# Mutating a minibinder against Marinomonas uridine kinase

The target is annotated as a uridine kinase from Marinomonas, and the sequence may cover only one domain. Its site combines helices, strands and loops, with hydrophobic side chains bordered by lysines and an arginine.

Target: MASIVVFPISLSAQEEVELGTKPEPVYAKSAELFGLLINDLSQEEFERHLKNMGMSPYPSYQADTANYSLGEKGILGIRQISVQYNNYNFVKRIELHGVVENVRKRSSLGNLLSKKYGPPMAGFVREGFGRAQWRFEDGTLVELHNTTYDVTVSYRDLIPKRKSVSGEINVQALKDSL

Starting binder, 72 residues: MSSSERLARNLRAIFPEASDEIIQRFVDVLEEEARAEDGSEEAAEDFVRRRKMTLARLRLLASLIGDALGPN

Predicted complex (target, then binder):
């Protein structure tokens, strides 16, 4: 009933780049996952967010890492999320991981990330294979790495916050040490 | 109503703040994934139902597309 599927006037803007500036798609300017900016993302906030989405962690051999399952089939080949926190309990790295089943699935992730973040600043993904990076001014980074067997999307905070969420150095303990 | 239109309607119920553009991108991705598995665009809604798609998986897809959920 609705004439909704308005022809997305198509993304053909790329064919007309040379003739003057048509508005380019607005690209994300920071690493973002689940609606949260990765920059200065606290462990408490991220874990609460995942719990509200119905996700619970399962054990990891790496002490600073929490793992979450997206089920045996996952989505777009992604079946697992690994989160690593720094010593101040801020997100340092989030890794989406999956087993690649075919070239279309490998290509789909690259296409989605390029639509969201624009052309990668380093590398490329061609025919579902390769490594590409998007770097942002806030010191965050997104990386896609497709191999023959695996797909990995990494979100990193390269300059993570160093103060605790509670905010203050224990002034009394410092005084006592003098 | 086509299977694509039903899928779009279902996705709007799950993501009511998503723009029409975002919903269409959801549909395109899910139909392509269904096509990669069984070669049928009309299977996308059934594909989602058969895999018992969880809310977490749909929210991950929304994030990869370009989060359309607003500041929730």
């Amino acid at each position: 009933m609705a004439s909704i599927v308005v022809f997305p006037i198509s993304l053909s803007a790329q064919e007309e780049v040379e003739l003057g500036t048509k508005p380019e798609p607005v690209y994300a300017k920071s690493a973002e996952l689940f609606g949260l900016l990765i920059n200065d993302l606290s462990q408490e906030e991220f874990e609460r967010h995942l719990k509200n989405m119905g996700m619970s962690p399962y054990p990891s051999y790496q002490a600073d890492t929490a793992n979450y399952s997206l089920g045996e089939k996952g989505i777009l080949g992604i079946r697992q999320i690994s989160v690593q926190y720094n010593n101040y309990n801020f997100v340092k790295r989030i890794e989406l991981h999956g087993v690649v089943e075919n070239v279309r699935k490998r290509s789909s992730l690259g296409n989605l990330l390029s639509k969201k973040y624009g052309p990668p600043m380093a590398g490329f993904v061609r025919e579902g294979f390769g490594r590409a990076q998007w770097r942002f001014e806030d010191g965050t980074l997104v990386e896609l790495h497709n191999t023959t067997y695996d797909v990995t999307v990494s979100y990193r905070d390269l300059i993570p916050k160093r103060k605790s969420v509670s905010g203050e150095i224990n002034v009394q303990a410092l005084k006592d040490s003098l | 109503m086509s299977s694509s239109e039903r899928l779009a309607r279902n996705l709007r119920a799950i993501f009511p703040e998503a723009s029409d553009e975002i919903i269409q991108r959801f549909v395109d991705v899910l139909e392509e994934e269904a096509r990669a598995e069984d070669g049928s665009e009309e299977a996308a809604e059934d594909f989602v139902r058969r895999r018992k798609m969880t809310l977490a998986r749909l929210r991950l897809l929304a994030s990869l597309i370009g989060d359309a959920l607003g500041p929730n």

Nothing here is measured: the structures are models, and every verdict on binding is a prediction drawn from them.

The binder initially sets its fourth helix against target Phe34, Ile75 and Leu109, and its second against target Leu76 and Leu112. Each mutant is compared with the baseline, the best design so far.

## A43S and R57Q

With A43S and R57Q, the mutant ranks far better and becomes the baseline. Binder position 43 has no steady contact either way. Arg57 lay against target Leu70, Gly74 and Ile75; Gln57 keeps the latter two and hydrogen-bonds to the Leu70 backbone. A neutral amide plausibly suits this lysine-bearing loop, though the pose also shifts and neither mutation is isolated.

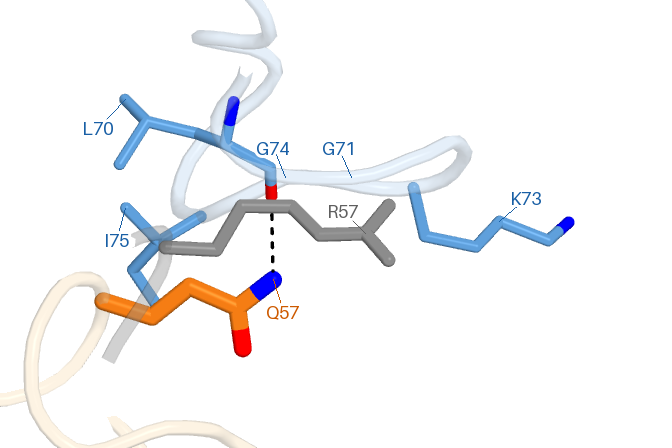
R57Q beside target Leu70, Gly74 and Ile75, with the old side chain gray, the new one orange and target residues blue. The close-ups each come from a single predicted structure, whose polar contacts are dashed; only those that persist from model to model count as bonds in the text.

## A13R, E45R and R51H

A13R, E45R and R51H together are predicted to be very harmful. Binder positions 13 and 45 have no steady contact before or after. His51 still meets target Lys73 but loses arginine's hydrogen bond to the Gly74 backbone, perhaps for lack of reach. The baseline stays.

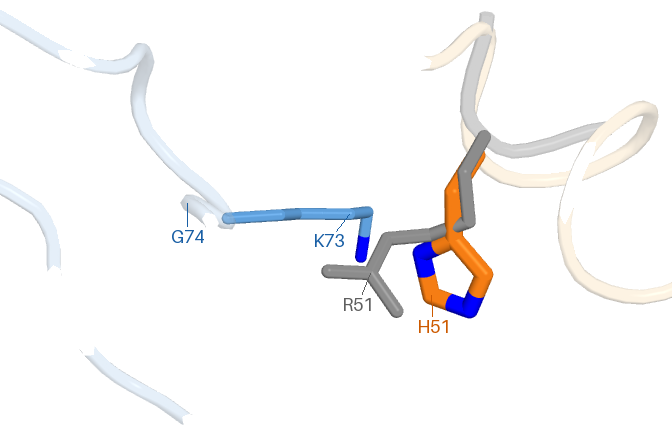
R51H with target Lys73 and Gly74.

## R25Q, R59Y and A68G

The mutant carrying R25Q, R59Y and A68G is expected to be a stronger binder, and all three carry forward. Gln25 replaces a like-charge encounter with target Lys115 by a hydrogen bond. Tyr59 inherits arginine's contacts with target Phe34 and Met53, hydrophobic neighbors that should suit a ring. Gly68 gains a backbone hydrogen bond to target Glu32, and nearby binder Gly66, Asp67 and Pro71 also engage. The credit cannot be divided.

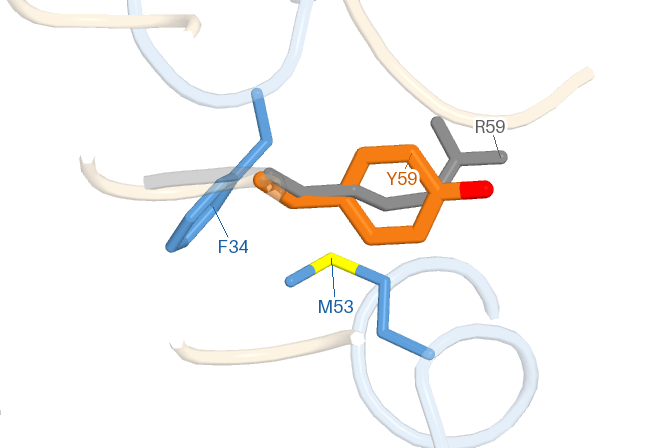
R59Y with target Phe34 and Met53.

## E37R, R51N and G70K

Combining E37R, R51N and G70K ranks far worse, so the baseline holds. Arg37 gains hydrogen bonds to the backbone of target Lys73 and Gly74, but brings positive charge beside that lysine. Asn51 loses the Gly74 bond, and binder position 70 remains peripheral. Binder Leu61 also leaves target Ile75 and Leu76, so the losses apparently outweigh the new bonds.

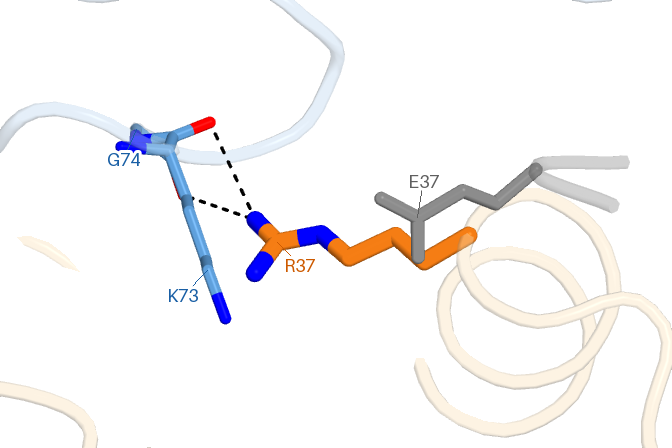
E37R with target Lys73 and Gly74.

## E21Q, S63K and D67E

E21Q, S63K and D67E give a much weaker predicted binder and are discarded. Gln21 gives up the salt bridge to target Lys115. Lys63 loses serine's hydrogen bond to the target Phe34 backbone, while Glu67 remains near the like-charged target Glu32. Binder Leu60 slips off target Ile75 and Ile78, possibly because the long lysine disturbs the helix's seating.

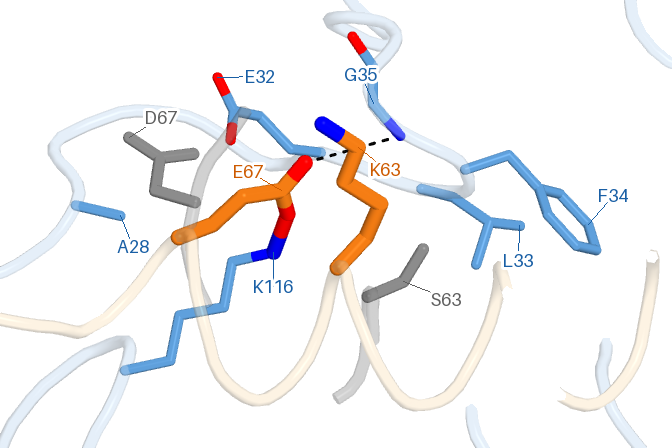
S63K and D67E with target Ala28, Glu32, Phe34 and Lys116.

## Q25N, L60K and L64Y

The set Q25N, L60K and L64Y is predicted to be very harmful and is dropped. No reliable pose emerges. In the baseline, Gln25 bonds to target Lys115, Leu64 touches target Leu109, and Leu60 nestles among target Phe34, Ile75, Ile78 and Leu96. Burying lysine's charge there is a likely problem.

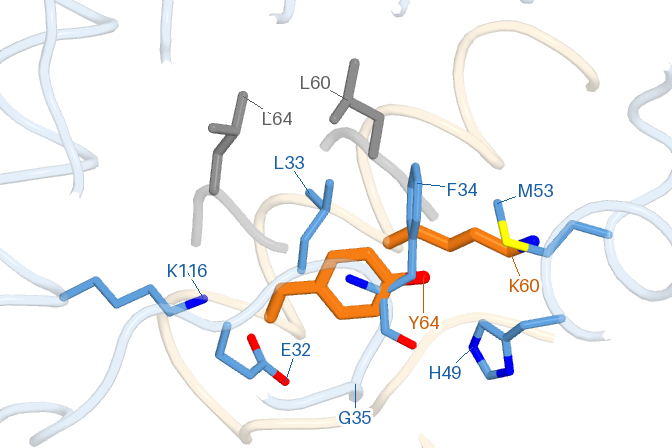
L64Y and L60K laid onto the baseline pose, with target Leu33, Phe34 and Met53.

## Q25V, Q57R and L60F

With Q25V, Q57R and L60F, the design ranks worse and is not kept. Val25 cannot hydrogen-bond to target Lys115, and Arg57 bonds to the backbone of target Gly74 instead of Leu70. Phe60 adds target Leu33 and Leu70 to leucine's partners, but the pose shifts and binder Glu33 loses target Leu76 and Lys105. The ring may be too bulky.

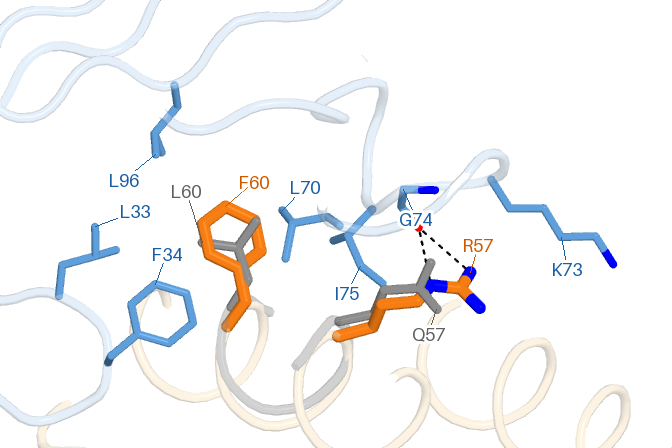
L60F and Q57R with target Phe34, Leu70, Gly74 and Ile75.

## Q25R, Q57K and G66N

Q25R, Q57K and G66N are expected to make a far weaker binder, leaving the baseline unchanged. Arg25 again faces the positive target Lys115. Lys57 lacks glutamine's bond to the target Leu70 backbone, and Asn66 loses glycine's backbone bond to target Lys116. Binder Gly68 also releases target Glu32, suggesting that the binder's tail benefits from glycine's flexibility.

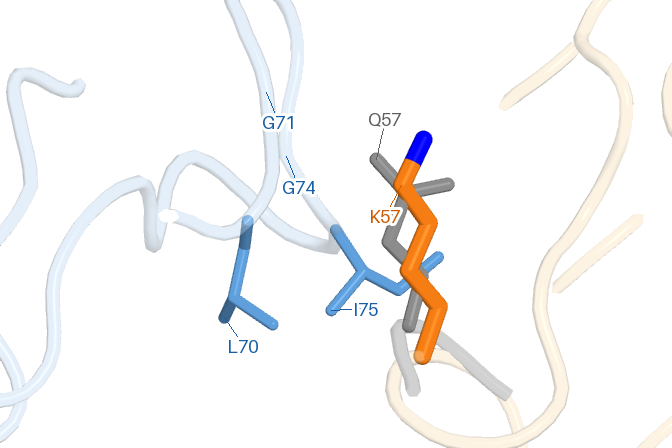
Q57K with target Leu70, Gly74 and Ile75.

## R51Y, S63D and L64D

The R51Y, S63D and L64D mutant ranks far worse and is set aside. It cannot be placed with confidence. Arginine's bond to target Gly74 is presumably forfeited, and carboxylates replace side chains that touched target Leu33 and Leu109, where shedding water would be costly.

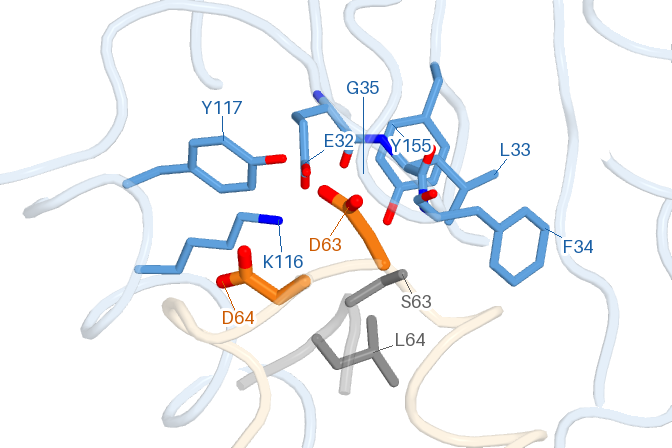
L64D and S63D laid onto the baseline pose, with target Leu33, Phe34 and Lys116.

## L64F and P71H

Pairing L64F with P71H is predicted to be harmful, and neither is retained. Phe64 reaches beyond target Leu109 to Leu76, Leu96, Leu112 and Leu113, but the pose moves and binder Leu60 loses Leu96. His71 abandons proline's contacts with target His49 and Met53. The larger ring may gain its contacts at its neighbor's expense.

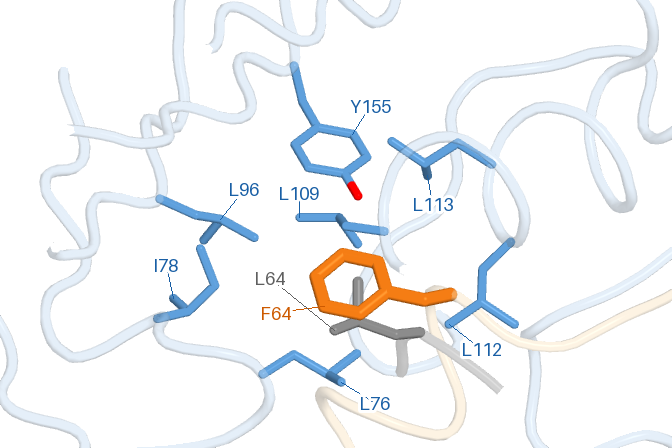
L64F with target Leu76, Leu96, Leu109, Leu112 and Leu113.

## E33V, L69Y and P71L

A weaker binder is expected from E33V, L69Y and P71L, so the baseline stands. Val33 keeps target Leu76 but cannot form glutamate's salt bridge with target Lys105. Position 69 stays marginal, and Leu71 loses target His49 and Met53. New contacts from binder Ala36 and Glu37 apparently do not compensate.

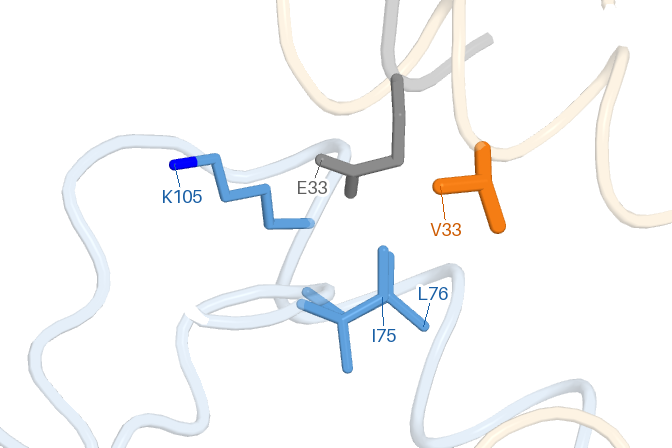
E33V with target Ile75, Leu76 and Lys105.

## R51E, L60P and D67E

R51E, L60P and D67E rank far worse together and are left behind. Glu51 stays against target Lys73 but, despite the opposite charge, offers no donor for the Gly74 backbone. Pro60 loses target Ile75, Ile78 and Leu96 and probably strains its helix. Glu67 remains beside the negative target Glu32.

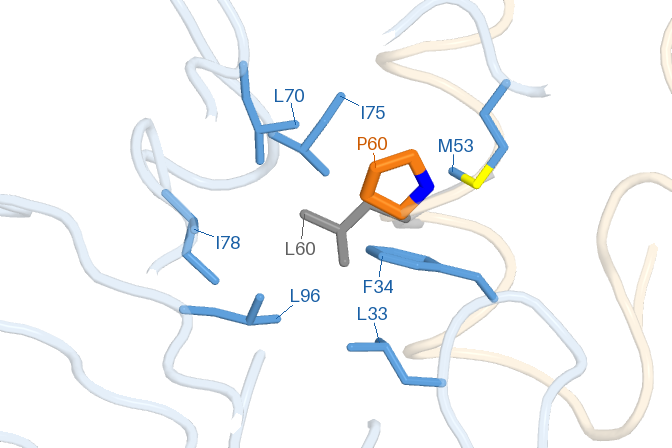
L60P with target Phe34, Met53, Leu70 and Ile75.

## R51Q, L60V and P71K

The combination R51Q, L60V and P71K is predicted to be strongly harmful and goes no further. Gln51 misses the target Gly74 bond. Val60 retains target Phe34 and Ile75 but seems too short for Ile78 and Leu96. Lys71 trades target His49 and Met53 for Gly35.

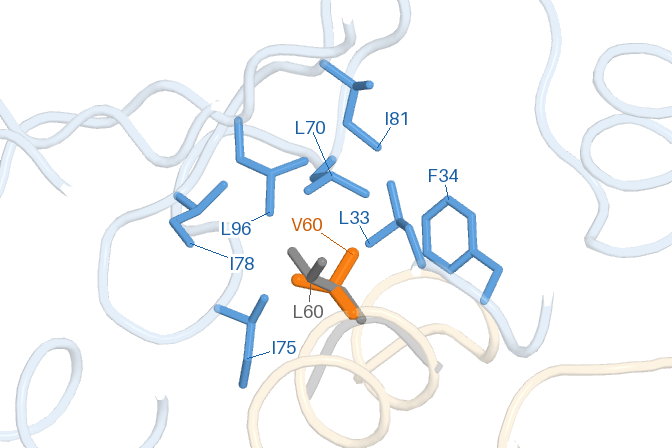
L60V with target Phe34, Ile75, Ile78 and Leu96.

## R51G, L61M and S63L

With R51G, L61M and S63L, predicted binding is far weaker, and the baseline remains. There is no dependable pose to inspect. Glycine removes the side chain that reached target Gly74, methionine alters the contact with target Ile75 and Leu76, and leucine may crowd target Leu33 and Phe34.

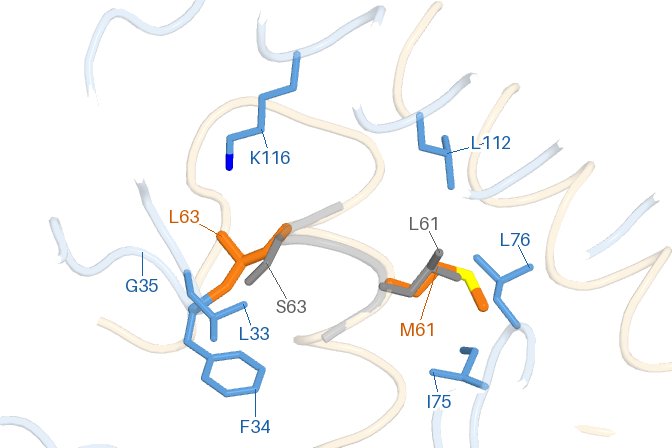
S63L and L61M with target Leu33, Phe34, Ile75 and Leu76.

## E32M, R51K and L64R

The mutant with E32M, R51K and L64R ranks far worse and is not adopted. Its placement is uncertain. Methionine cannot keep the salt bridge to target Arg104, lysine lacks arginine's guanidinium for bonding to target Gly74, and Arg64 would bring charge toward target Leu109. Any of these could contribute.

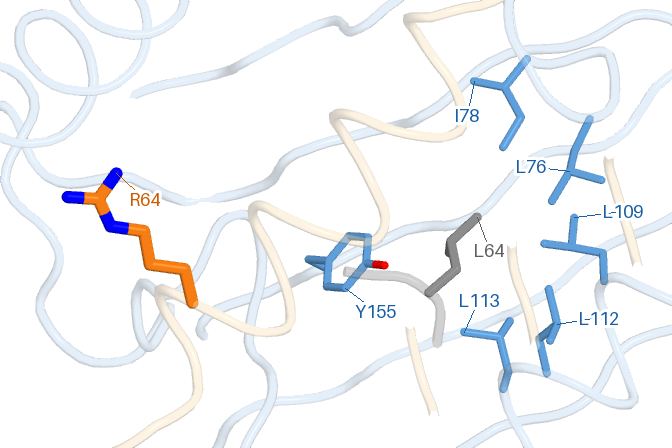
L64R laid onto the baseline pose, with target Leu109, Leu112 and Leu113.

## N10E, Q25R and S63A

N10E, Q25R and S63A are predicted to be harmless, ranking about level with the baseline, which stays. Binder position 10 has no steady contact. Arg25 loses the hydrogen bond to target Lys115. Ala63 loses the bond to target Phe34 but touches Leu33 and Phe34 and keeps its backbone bond to Lys116. Neither lost bond seems essential, although new ones from binder Glu33 and Leu69 may compensate.

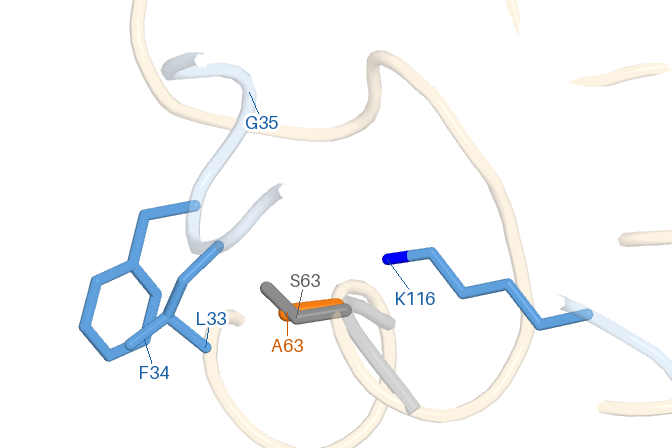
S63A with target Leu33, Phe34 and Lys116.

## R51M and I65D

R51M with I65D is expected to be a much weaker binder and is not carried forward. Previously marginal, position 65 now touches target Leu112 and forms a salt bridge with Lys115. Met51, however, loses target Lys73 and Gly74, the pose shifts, and binder Glu33 leaves target Leu76 and Lys105. The new bridge seems insufficient compensation.

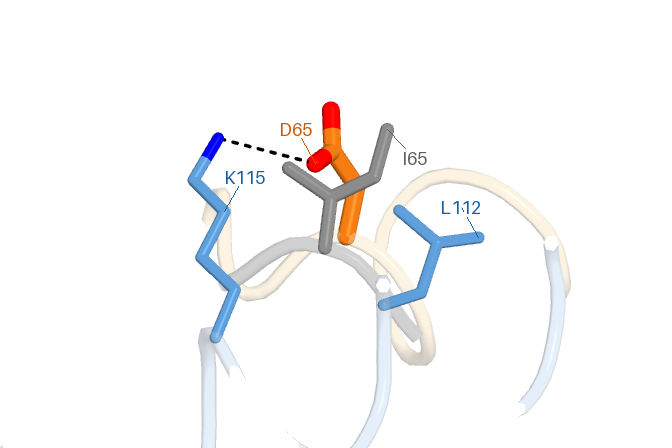
I65D with target Leu112 and Lys115.

## L60K and G68H

Together, L60K and G68H rank far worse and are dropped. The complex has no trustworthy pose. Lysine would again put charge into the hydrophobic pocket around target Phe34 and Ile78, while histidine might disturb glycine's backbone bond to target Glu32.

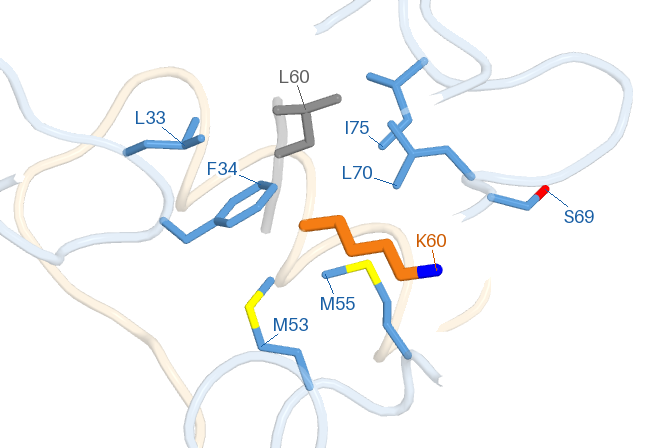
L60K with target Phe34, Leu70 and Ile75.

## What the target wants

The best design carries R25Q, A43S, R57Q, R59Y and A68G. It ranks far better than the start, with a confidently predicted interface.

Final binder: MSSSERLARNLRAIFPEASDEIIQQFVDVLEEEARAEDGSEESAEDFVRRRKMTLAQLYLLASLIGDGLGPN

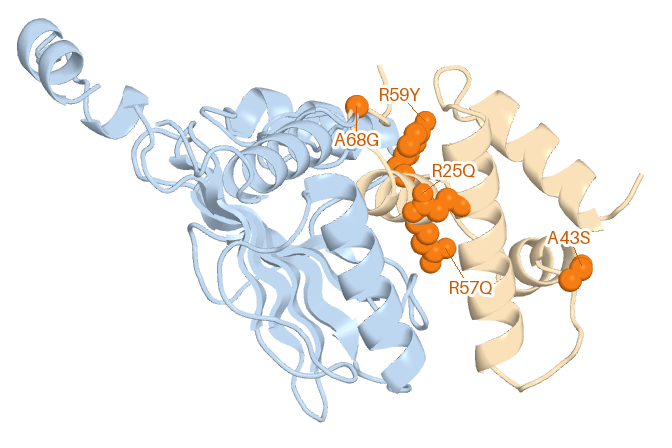
The final complex, target pale blue and binder pale orange, with side chains that differ from the start as orange spheres.

Since mutations always came in groups, individual preferences are inferences. The predictions favor a hydrophobic core on the binder's fourth helix: Leu60 against target Phe34, Ile75, Ile78 and Leu96, Leu61 against Ile75 and Leu76, and Leu64 against Leu109. Beside these, they favor Tyr59 and a small residue, serine or alanine, at 63.

Around that core, they favor binder Arg51 and Gln57 bonding to the backbone of target Gly74 and Leu70; every mutant replacing Arg51 ranks far worse. Binder Glu21, Glu32 and Glu33 complement target Lys115, Arg104 and Lys105, while position 25 can take glutamine or, in one combination, arginine. In the binder's tail, glycines at 66 and 68 make backbone bonds, and Pro71 rests on target His49 and Met53.

The models argue against charge or aromatic bulk at 60 and 64, valine or proline at 60, larger residues at 63, and new contacts gained by unseating existing ones.